Designing a minibinder against an Actinomycetes ester cyclase

The target is an ester cyclase from Actinomycetes, possibly just one domain of it: MTDDHAVEQANAEITRRWFTGGWTTDPDMADDVFSPQFRTNGLLVGVRGPLETVRRRLAAFPDLETEIEDLISAADKVVVRVRWTGTQTGDYSGVPAGGKRVEVRVMSIWRFAEGKVVDNWTIQDQFSLLQQTGYLSQDLTTAQGRRYAAAD

The starting design is a 90-residue minibinder: GIKLKDLLNDEEKIRAFLKKRGFSDDDIDAVVDVVIDNGMDPEKFAQLSRETPEPLYLFALELLREVDDKEDFKTVAGYVNTLFNLLESV

Co-folded model of the target and the binder:
């Protein structure tokens, strides 16, 4: 029982350290946190995946801020509810920079094995991001404001 | 507007669509190789191209702006959601 709680606390601490930006001052942190066999939503991405994700975000949103809104560590899993914000001054994942400020919610389940993250099941509210950046219209038409050619 | 089935089943149309939007020849080849036989399948993309599914995601993102009916929009929105969440590892 005590050993289980210690592992849960260690996993939680690793998760907090990653999301609070420890990777910005420790170039080896991704190797310490993630398995070379790390998968996100079933796709094998290894250690490079998480690094590319956070570097893409920071490049597009230099004022990036990330907040853990909730964290639950139980058994070999950590569940996080995360909010990140930034002003888009660089292109981001196919969305041209428009200078808009965004607030993005992410929910993730991390599975640990031997002190490293081996799986991430994650959902980001991508449609909200596309609307906030102006890539999609907020009135639920096409991205350029056209109505659907609906099959009413 | 674009009918999704007409585009995704026509290699020459896919190539033209992607070329017009600045995709590299290598990315176009990779997208076509997957889509013609497998649809918008990110796991097959990774297996065949030995790369991340980013070109497939960017293709889906461009389609989202171009499809002209509600059902195609829903289908492509599903692709965008699924593929984006495979690229965002944390």
């Amino acid at each position: 029982m005590t050993d289980d709680h210690a592992v849960e606390q260690a996993n939680a601490e690793i998760t907090r350290r990653w999301f609070t930006g420890g990777w910005t001052t420790d170039p080896d942190m991704a190797d310490d946190v993630f398995s070379p066999q790390f998968r996100t939503n079933g796709l094998l991405v290894g250690v490079r995946g998480p690094l590319e994700t956070v570097r893409r975000r920071l490049a597009a949103f230099p004022d990036l801020e990330t907040e853990i809104e909730d964290l639950i560590s139980a058994a070999d899993k950590v569940v996080v509810r995360v909010r990140w914000t930034g002003t888009q001054t660089g292109d981001y994942s196919g969305v041209p920079a428009g200078g808009k400020r965004v607030e993005v919610r992410v929910m993730s389940i991390w599975r640990f094995a031997e002190g490293k993250v081996v799986d991430n099941w994650t959902i980001q509210d991508q449609f909200s991001l596309l609307q906030q950046t102006g890539y999609l219209s907020q009135d639920l038409t096409t991205a350029q404001g056209r109505r659907y050619a609906a099959a009413d | 507007g674009i009918k999704l089935k007409d585009l995704l089943n026509d290699e020459e149309k896919i190539r033209a669509f992607l070329k017009k939007r600045g995709f590299s020849d290598d990315d176009i080849d990779a997208v076509v190789d997957v889509v013609i036989d497998n649809g918008m399948d990110p796991e097959k993309f990774a297996q065949l191209s030995r790369e991340t599914p980013e070109p497939l995601y960017l293709f889906a993102l461009e389609l989202l702006r171009e499809v002209d009916d509600k059902e195609d929009f829903k289908t492509v929105a599903g692709y965008v959601n699924t593929l984006f969440n495979l690229l965002e590892s944390v």

All structures and outcomes here are computed, and none is measured.

The binder meets the target with its fourth and fifth helices and its tail. On helix 4, binder L61 rests against target G94, L130 and Y135. On helix 5, binder F73 and A77 cover target F127. In the tail, binder E88 forms salt bridges with target R56 and R57, and binder V90 sits among target W18, F34, P50, T53 and W110.

Each round makes replacements in the template, the best design so far, which changes only when a variant is predicted to beat it. Replacements always name binder residues.

Round 1 makes L61->F, D68->L, K70->L and L86->V. L61 lies on target G94, L130 and Y135, D68 has no steady partner, K70 touches target Y148, and L86 touches target N41 and L43. Is the target bound more tightly or more loosely?

Result: Far more loosely, by prediction, and no reliable pose emerges. A ring may be too bulky at 61, or valine too short at 86, but the effects cannot be separated.

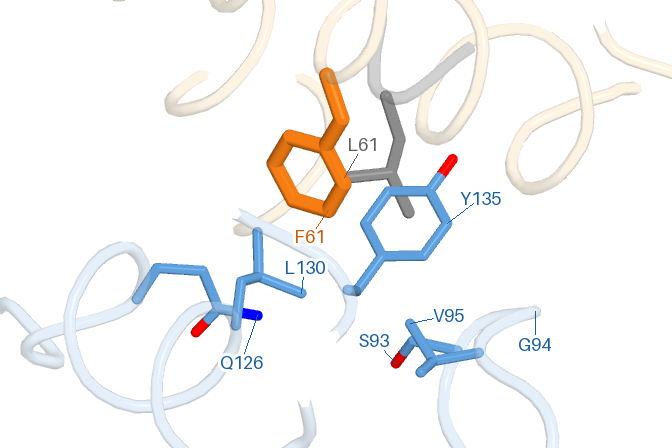
L61->F near target G94, L130 and Y135, with the old side chain gray, the new one orange and target residues blue. Each close-up shows one of several predicted models, with close polar atoms joined by dashes; a bond that most other predictions lack is treated as absent in the text.

Round 2 makes D69->Y alone, where the aspartate grazes target Y148. Does this leave the target held more firmly?

Result: No, about as firmly in the model. The tyrosine reaches target L140 and T141, while binder L86 loses its packing on target L43. The gain and loss may cancel.

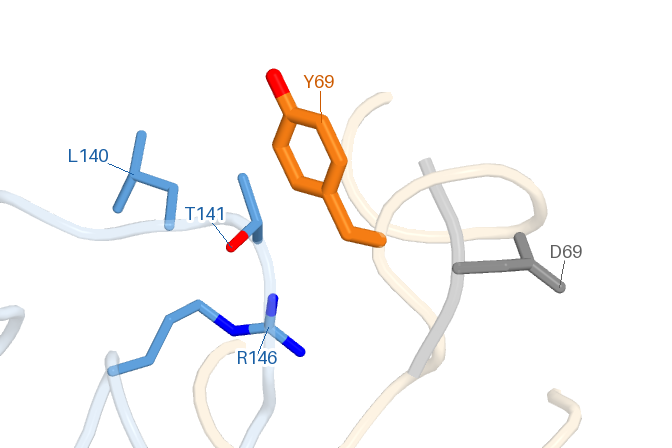
D69->Y near target L140, T141 and R146, with the old binder laid onto the new pose.

Round 3 makes Y57->R, D69->K, N81->D and E88->Y. Y57 touches target S93 and hydrogen-bonds to Q126, D69 and N81 skim target Y148 and Q124 respectively, and E88 pairs with target R56 and R57. Does the set hurt binding?

Result: No, predicted binding is essentially unchanged. Binder R57 finds no steady partner, and K69 and D81 make only glancing contact. Binder Y88 lies against target Y92, Q124 and Q126 and hydrogen-bonds to the last, perhaps making up for the lost salt bridges.

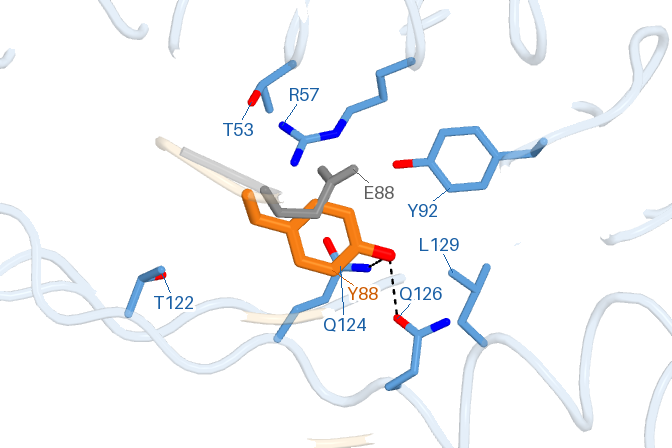
E88->Y among target R57, Y92, Q124 and Q126.

Round 4 makes V67->Y, D68->N, K70->Y and N85->H. V67 and D68 have no lasting contact, K70 touches target Y148, and N85 packs against target I123 and hydrogen-bonds to N41 and Q124. How does affinity change?

Result: It is predicted to stay about level. Histidine preserves the contacts at 85, which likely explains its tolerance. Neither new tyrosine settles on the target, and binder N68 only brushes target A143 and Q144.

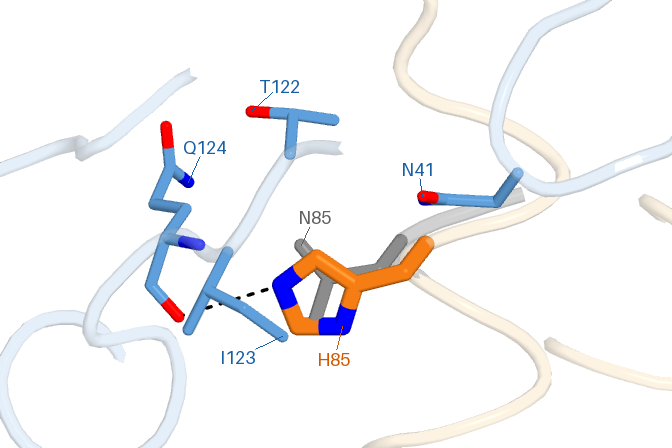
N85->H beside target N41, I123 and Q124.

Round 5 makes L61->P and D68->I. Besides packing, L61 makes a backbone hydrogen bond to target Y135, while D68 has no steady contact. Is the pair beneficial?

Result: No, it is predicted to be very detrimental, leaving no dependable pose. Proline lacks a backbone NH and probably disrupts helix 4, though losing the charge at 68 could contribute.

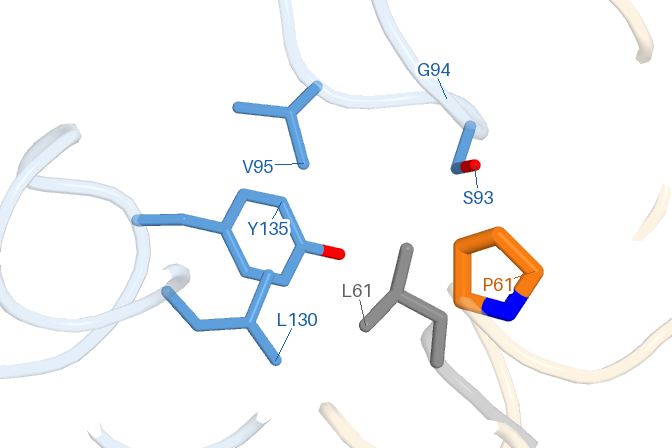
L61->P near target G94, L130 and Y135.

Round 6 makes E62->L and N81->Q. E62 grazes target Y135, and N81 grazes target Q124. Is binding tighter or looser?

Result: Tighter, by prediction, and this becomes the template. Binder L62 still just grazes target Y135, but Q81 hydrogen-bonds to the backbone of target Q124 and Q126, while binder N85 gives up its bond to Q124. Glutamine's extra methylene plausibly supplies the reach, although neither replacement is tested alone.

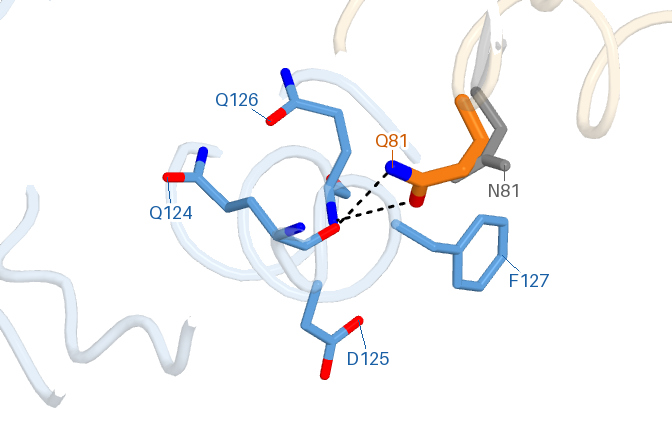
N81->Q beside target Q124, D125, Q126 and F127.

Round 7 makes R65->N and Q81->Y. R65 lies against target Y135, and Q81 bonds to the target backbone at Q124 and Q126. Is the target held more firmly?

Result: No, much less firmly in the model, and the pose shifts. Binder N65 only brushes target R146 and A150, Y81 turns to target N41, and binder L61 loses its packing on target G94 and L130 and its bond to Y135. Dislodging helix 4 probably outweighs the new contacts.

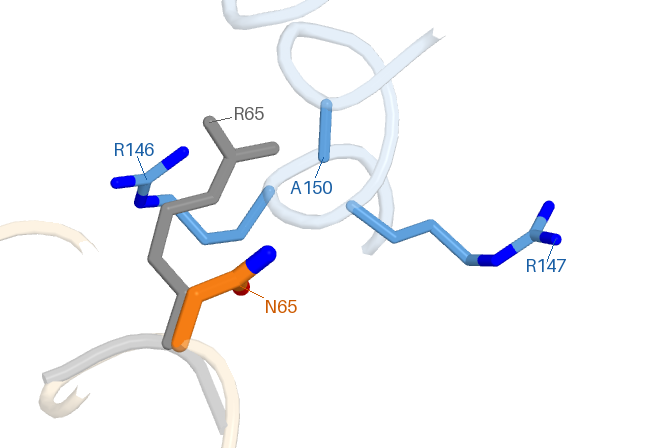
R65->N near target R146, R147 and A150, with the old binder laid onto the new pose.

Round 8 makes L58->Q, E66->D, Q81->R and L86->V. L58 skims target S93 and G94, E66 has no steady partner, Q81 bonds to target Q124 and Q126, and L86 rests on target N41 and L43. Do these hurt binding?

Result: Yes, severely, by prediction, and no convincing pose is found. Arginine may be too large at 81, and valine, present in round 1 too, may fit poorly at 86.

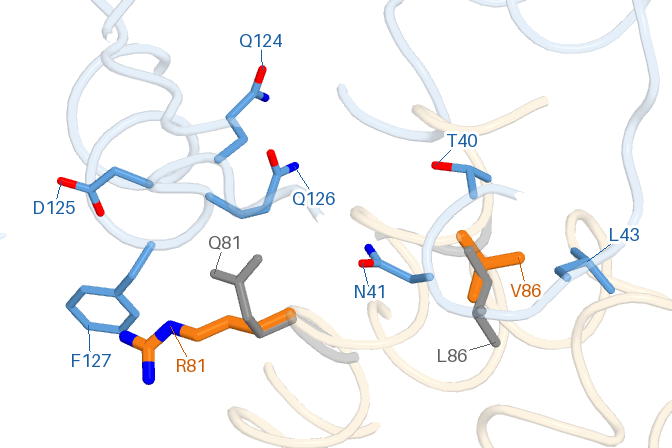
Q81->R and L86->V near target N41, L43, Q124 and Q126, with the variant laid onto the earlier pose.

Round 9 makes L61->Y and L87->E. L61 occupies the patch of target G94, L130 and Y135, and L87 packs and makes a backbone hydrogen bond with target R56. What happens to affinity?

Result: Predicted affinity falls sharply, with no trustworthy pose. Phenylalanine, proline and tyrosine at 61 all accompany large losses, suggesting a site shaped for leucine, though each comes with other replacements.

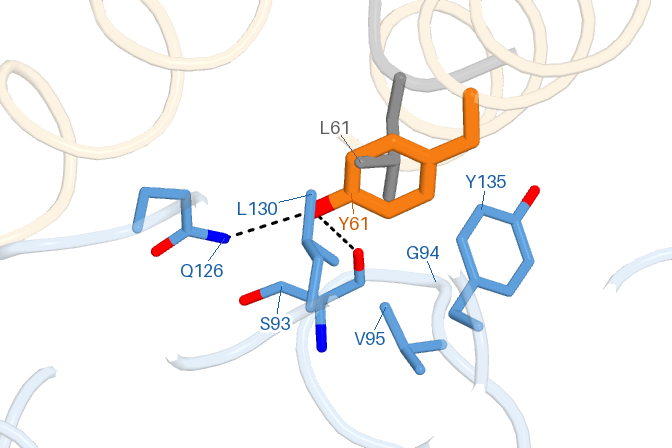
L61->Y near target G94, Q126, L130 and Y135.

Round 10 makes D6->E, A46->P, D69->Y and E88->D. The first three have no steady contact, while E88 touches target T53, R56, R57 and Y92. Is this combination beneficial?

Result: Yes, by prediction, and all four enter the template. Binder P46 meets target G42, Y69 meets target Y148, and E6 stays out of contact. Binder D88 keeps the salt bridge to target R57 and makes a backbone hydrogen bond with T40. Binder R50 now touches target V45 and pairs with E52, despite nearby target R48. Proline may stiffen the loop preceding binder R50, but no replacement can take sole credit.

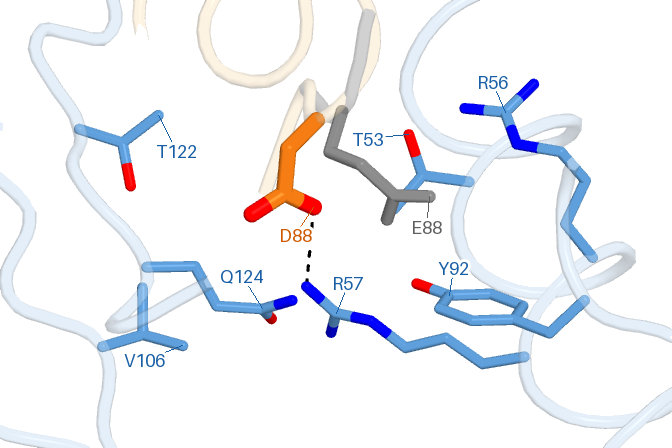
E88->D near target T53, R56, R57 and Y92.

Round 11 makes Q81->M alone. The glutamine now hydrogen-bonds to the backbone of target Q124. Is binding tighter or looser?

Result: Neither, as predicted binding is about the same. Methionine nestles against target Q126 and F127, and binder N85 regains its bond to target Q124. Packing by a similarly sized, uncharged side chain apparently substitutes for the hydrogen bond.

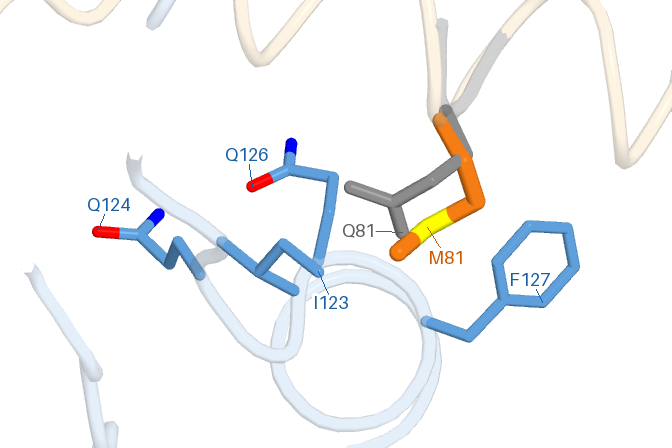
Q81->M beside target Q124, Q126 and F127.

Round 12 makes R65->H, where the arginine rests on target Y135. Does the target end up held more firmly?

Result: No, about equally in the model. Histidine packs against target Y135 and R147 and hydrogen-bonds to the backbone of Y135 and R146. The added contacts bring no clear gain, but retaining Y135 may be what distinguishes it from asparagine.

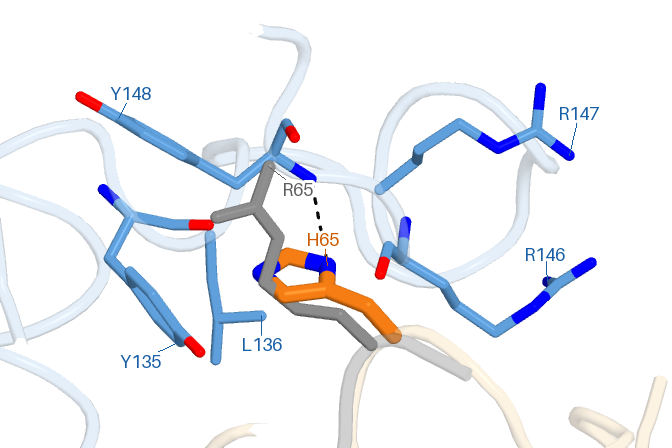
R65->H near target Y135, R146 and R147.

Round 13 makes L48->G and Q81->R. L48 grazes target L43, and Q81 bonds to target Q124. Does this hurt binding?

Result: Yes, the predicted loss is large. Neither new residue holds a contact, binder P46 leaves target G42, and binder R50 slips from target V45 to L43. Glycine may loosen the loop, and arginine again seems ill suited to 81.

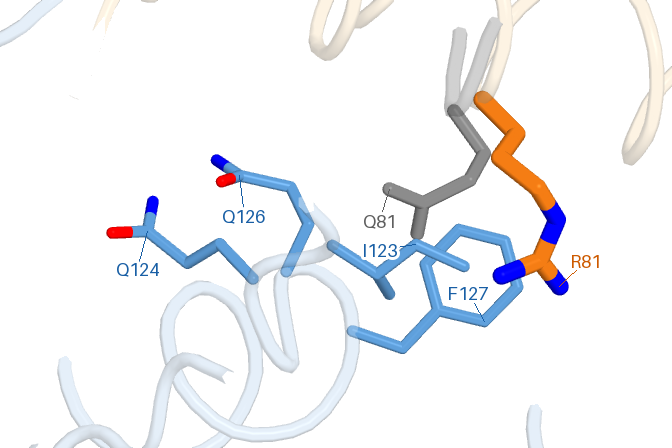
Q81->R near target I123, Q124, Q126 and F127.

Round 14 makes L48->F alone, replacing the leucine that skims target L43. How does affinity respond?

Result: It is expected to stay much the same. The ring finds no steady partner, and contacts elsewhere are traded, with binder P46 leaving target G42 and Y69 gaining target R146. Direct contact from 48 seems to matter little.

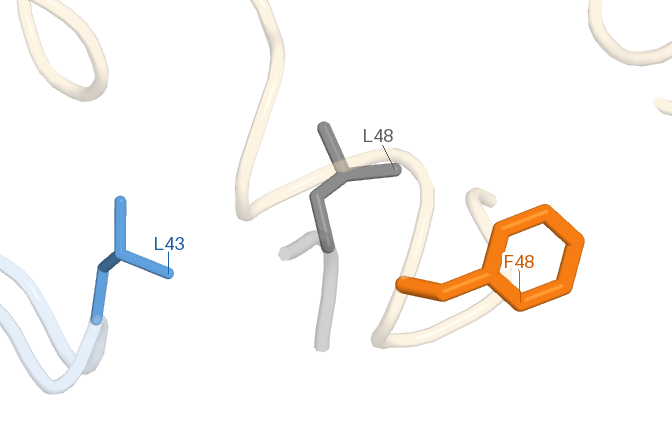
L48->F near target L43.

Round 15 makes R50->K, K70->H, E71->D and L86->S. R50 touches target V45, R48 and E52, K70 holds target Y148, E71 has no steady partner, and L86 covers target N41 and L43. Are these beneficial?

Result: No, they are predicted to be detrimental. Binder K50 moves to target L43 without the salt bridge, H70 and D71 hold nothing, and S86 scarcely reaches target L43. Like valine, serine may be too small to replace leucine's packing.

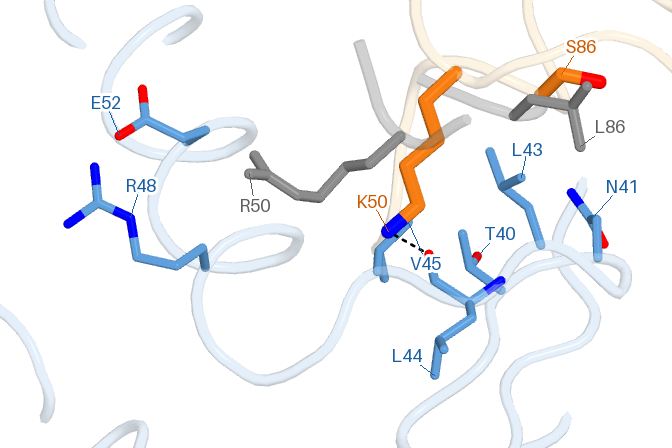
R50->K and L86->S near target N41, L43, V45 and E52.

Round 16 makes F45->R, R50->K, L58->I and Y69->F. F45 brushes target L43, R50 spans target V45, R48 and E52, L58 touches target S93, and Y69 touches target Y148. Is binding tighter or looser?

Result: Far looser, by prediction, without a reliable pose. Lysine at 50 again accompanies a loss, but an arginine in place of the hydrophobic F45 could also unsettle the binder.

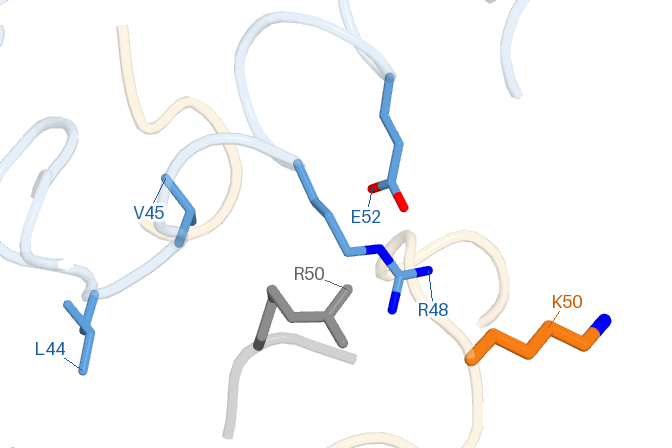
R50->K near target V45, R48 and E52, with the variant laid onto the earlier pose.

Round 17 makes L64->I alone. The leucine lies against target F127 and L136. Is the target held more firmly?

Result: Yes, more firmly in the model, and this becomes the template. Isoleucine keeps target L136, leaves F127 and gains a backbone hydrogen bond with Y148, which binder F73 now also touches. Moving the side chain's branch point may let the target segment around Y148 settle closer.

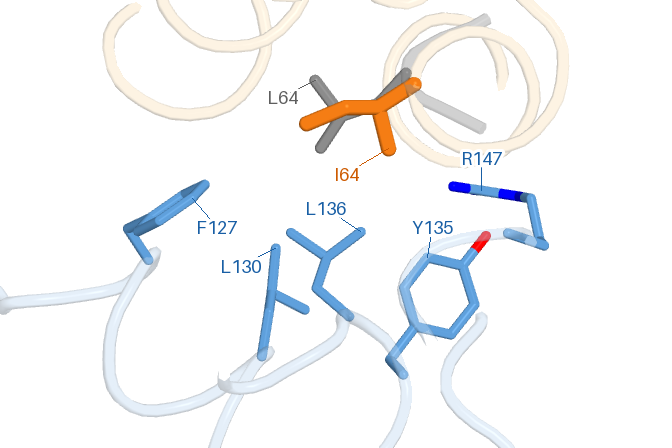
L64->I near target F127, L130, Y135 and L136.

Round 18 makes E51->L, F73->M, L87->I and V90->F. E51 has no steady contact, F73 lies on target F127 and Y148, L87 on target R56, and V90 among target W18, F34, P50 and T53. Does the set hurt binding?

Result: Yes, greatly, by prediction, and no credible pose remains. Phenylalanine may overfill the pocket around binder position 90, and methionine removes the aromatic packing at 73, but the causes stay entangled.

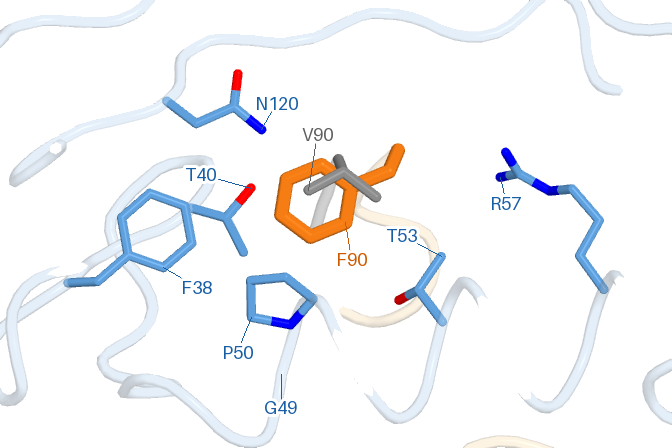
V90->F near target F38, T40, P50 and T53.

The best design comes from round 17 and carries D6->E, A46->P, E62->L, L64->I, D69->Y, N81->Q and E88->D. It is predicted to bind far better than the start, with a confidently modelled interface: GIKLKELLNDEEKIRAFLKKRGFSDDDIDAVVDVVIDNGMDPEKFPQLSRETPEPLYLFALLLIREVDYKEDFKTVAGYVQTLFNLLDSV

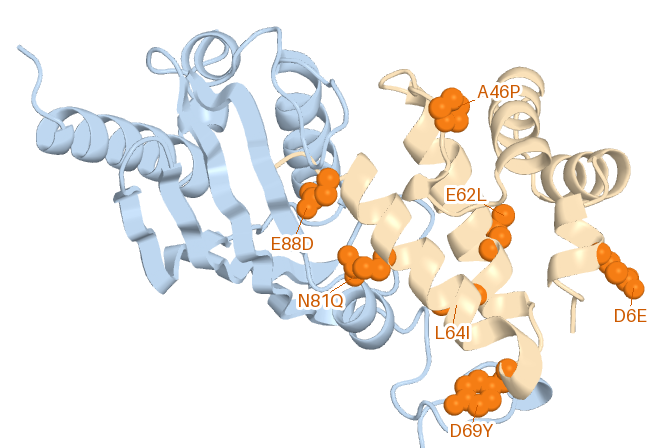
The final complex, with the target pale blue, the binder pale orange and the replaced side chains as orange spheres.

For this target, the predictions favor closely fitting hydrophobic side chains on the binder: leucine at 61 against target G94, L130 and Y135, isoleucine at 64 against target L136, phenylalanine at 73 against target F127 and Y148, leucine at 86 and 87 against target L43 and R56 respectively, and valine at 90 near target W18 and F34. They also favor a medium-length, uncharged glutamine or methionine at 81 beside target Q124 and Q126, arginine at 50 over target V45, and arginine or histidine at 65 against target Y135. The best design pairs an aspartate at 88 with target R57, though that charge does not appear essential.

The predictions disfavor rings or proline at 61, arginine or tyrosine at 81, smaller residues at 86, lysine at 50 and possibly bulk at 90. These warnings all come from combined replacements, so they are less certain than the isolated gain from isoleucine at 64.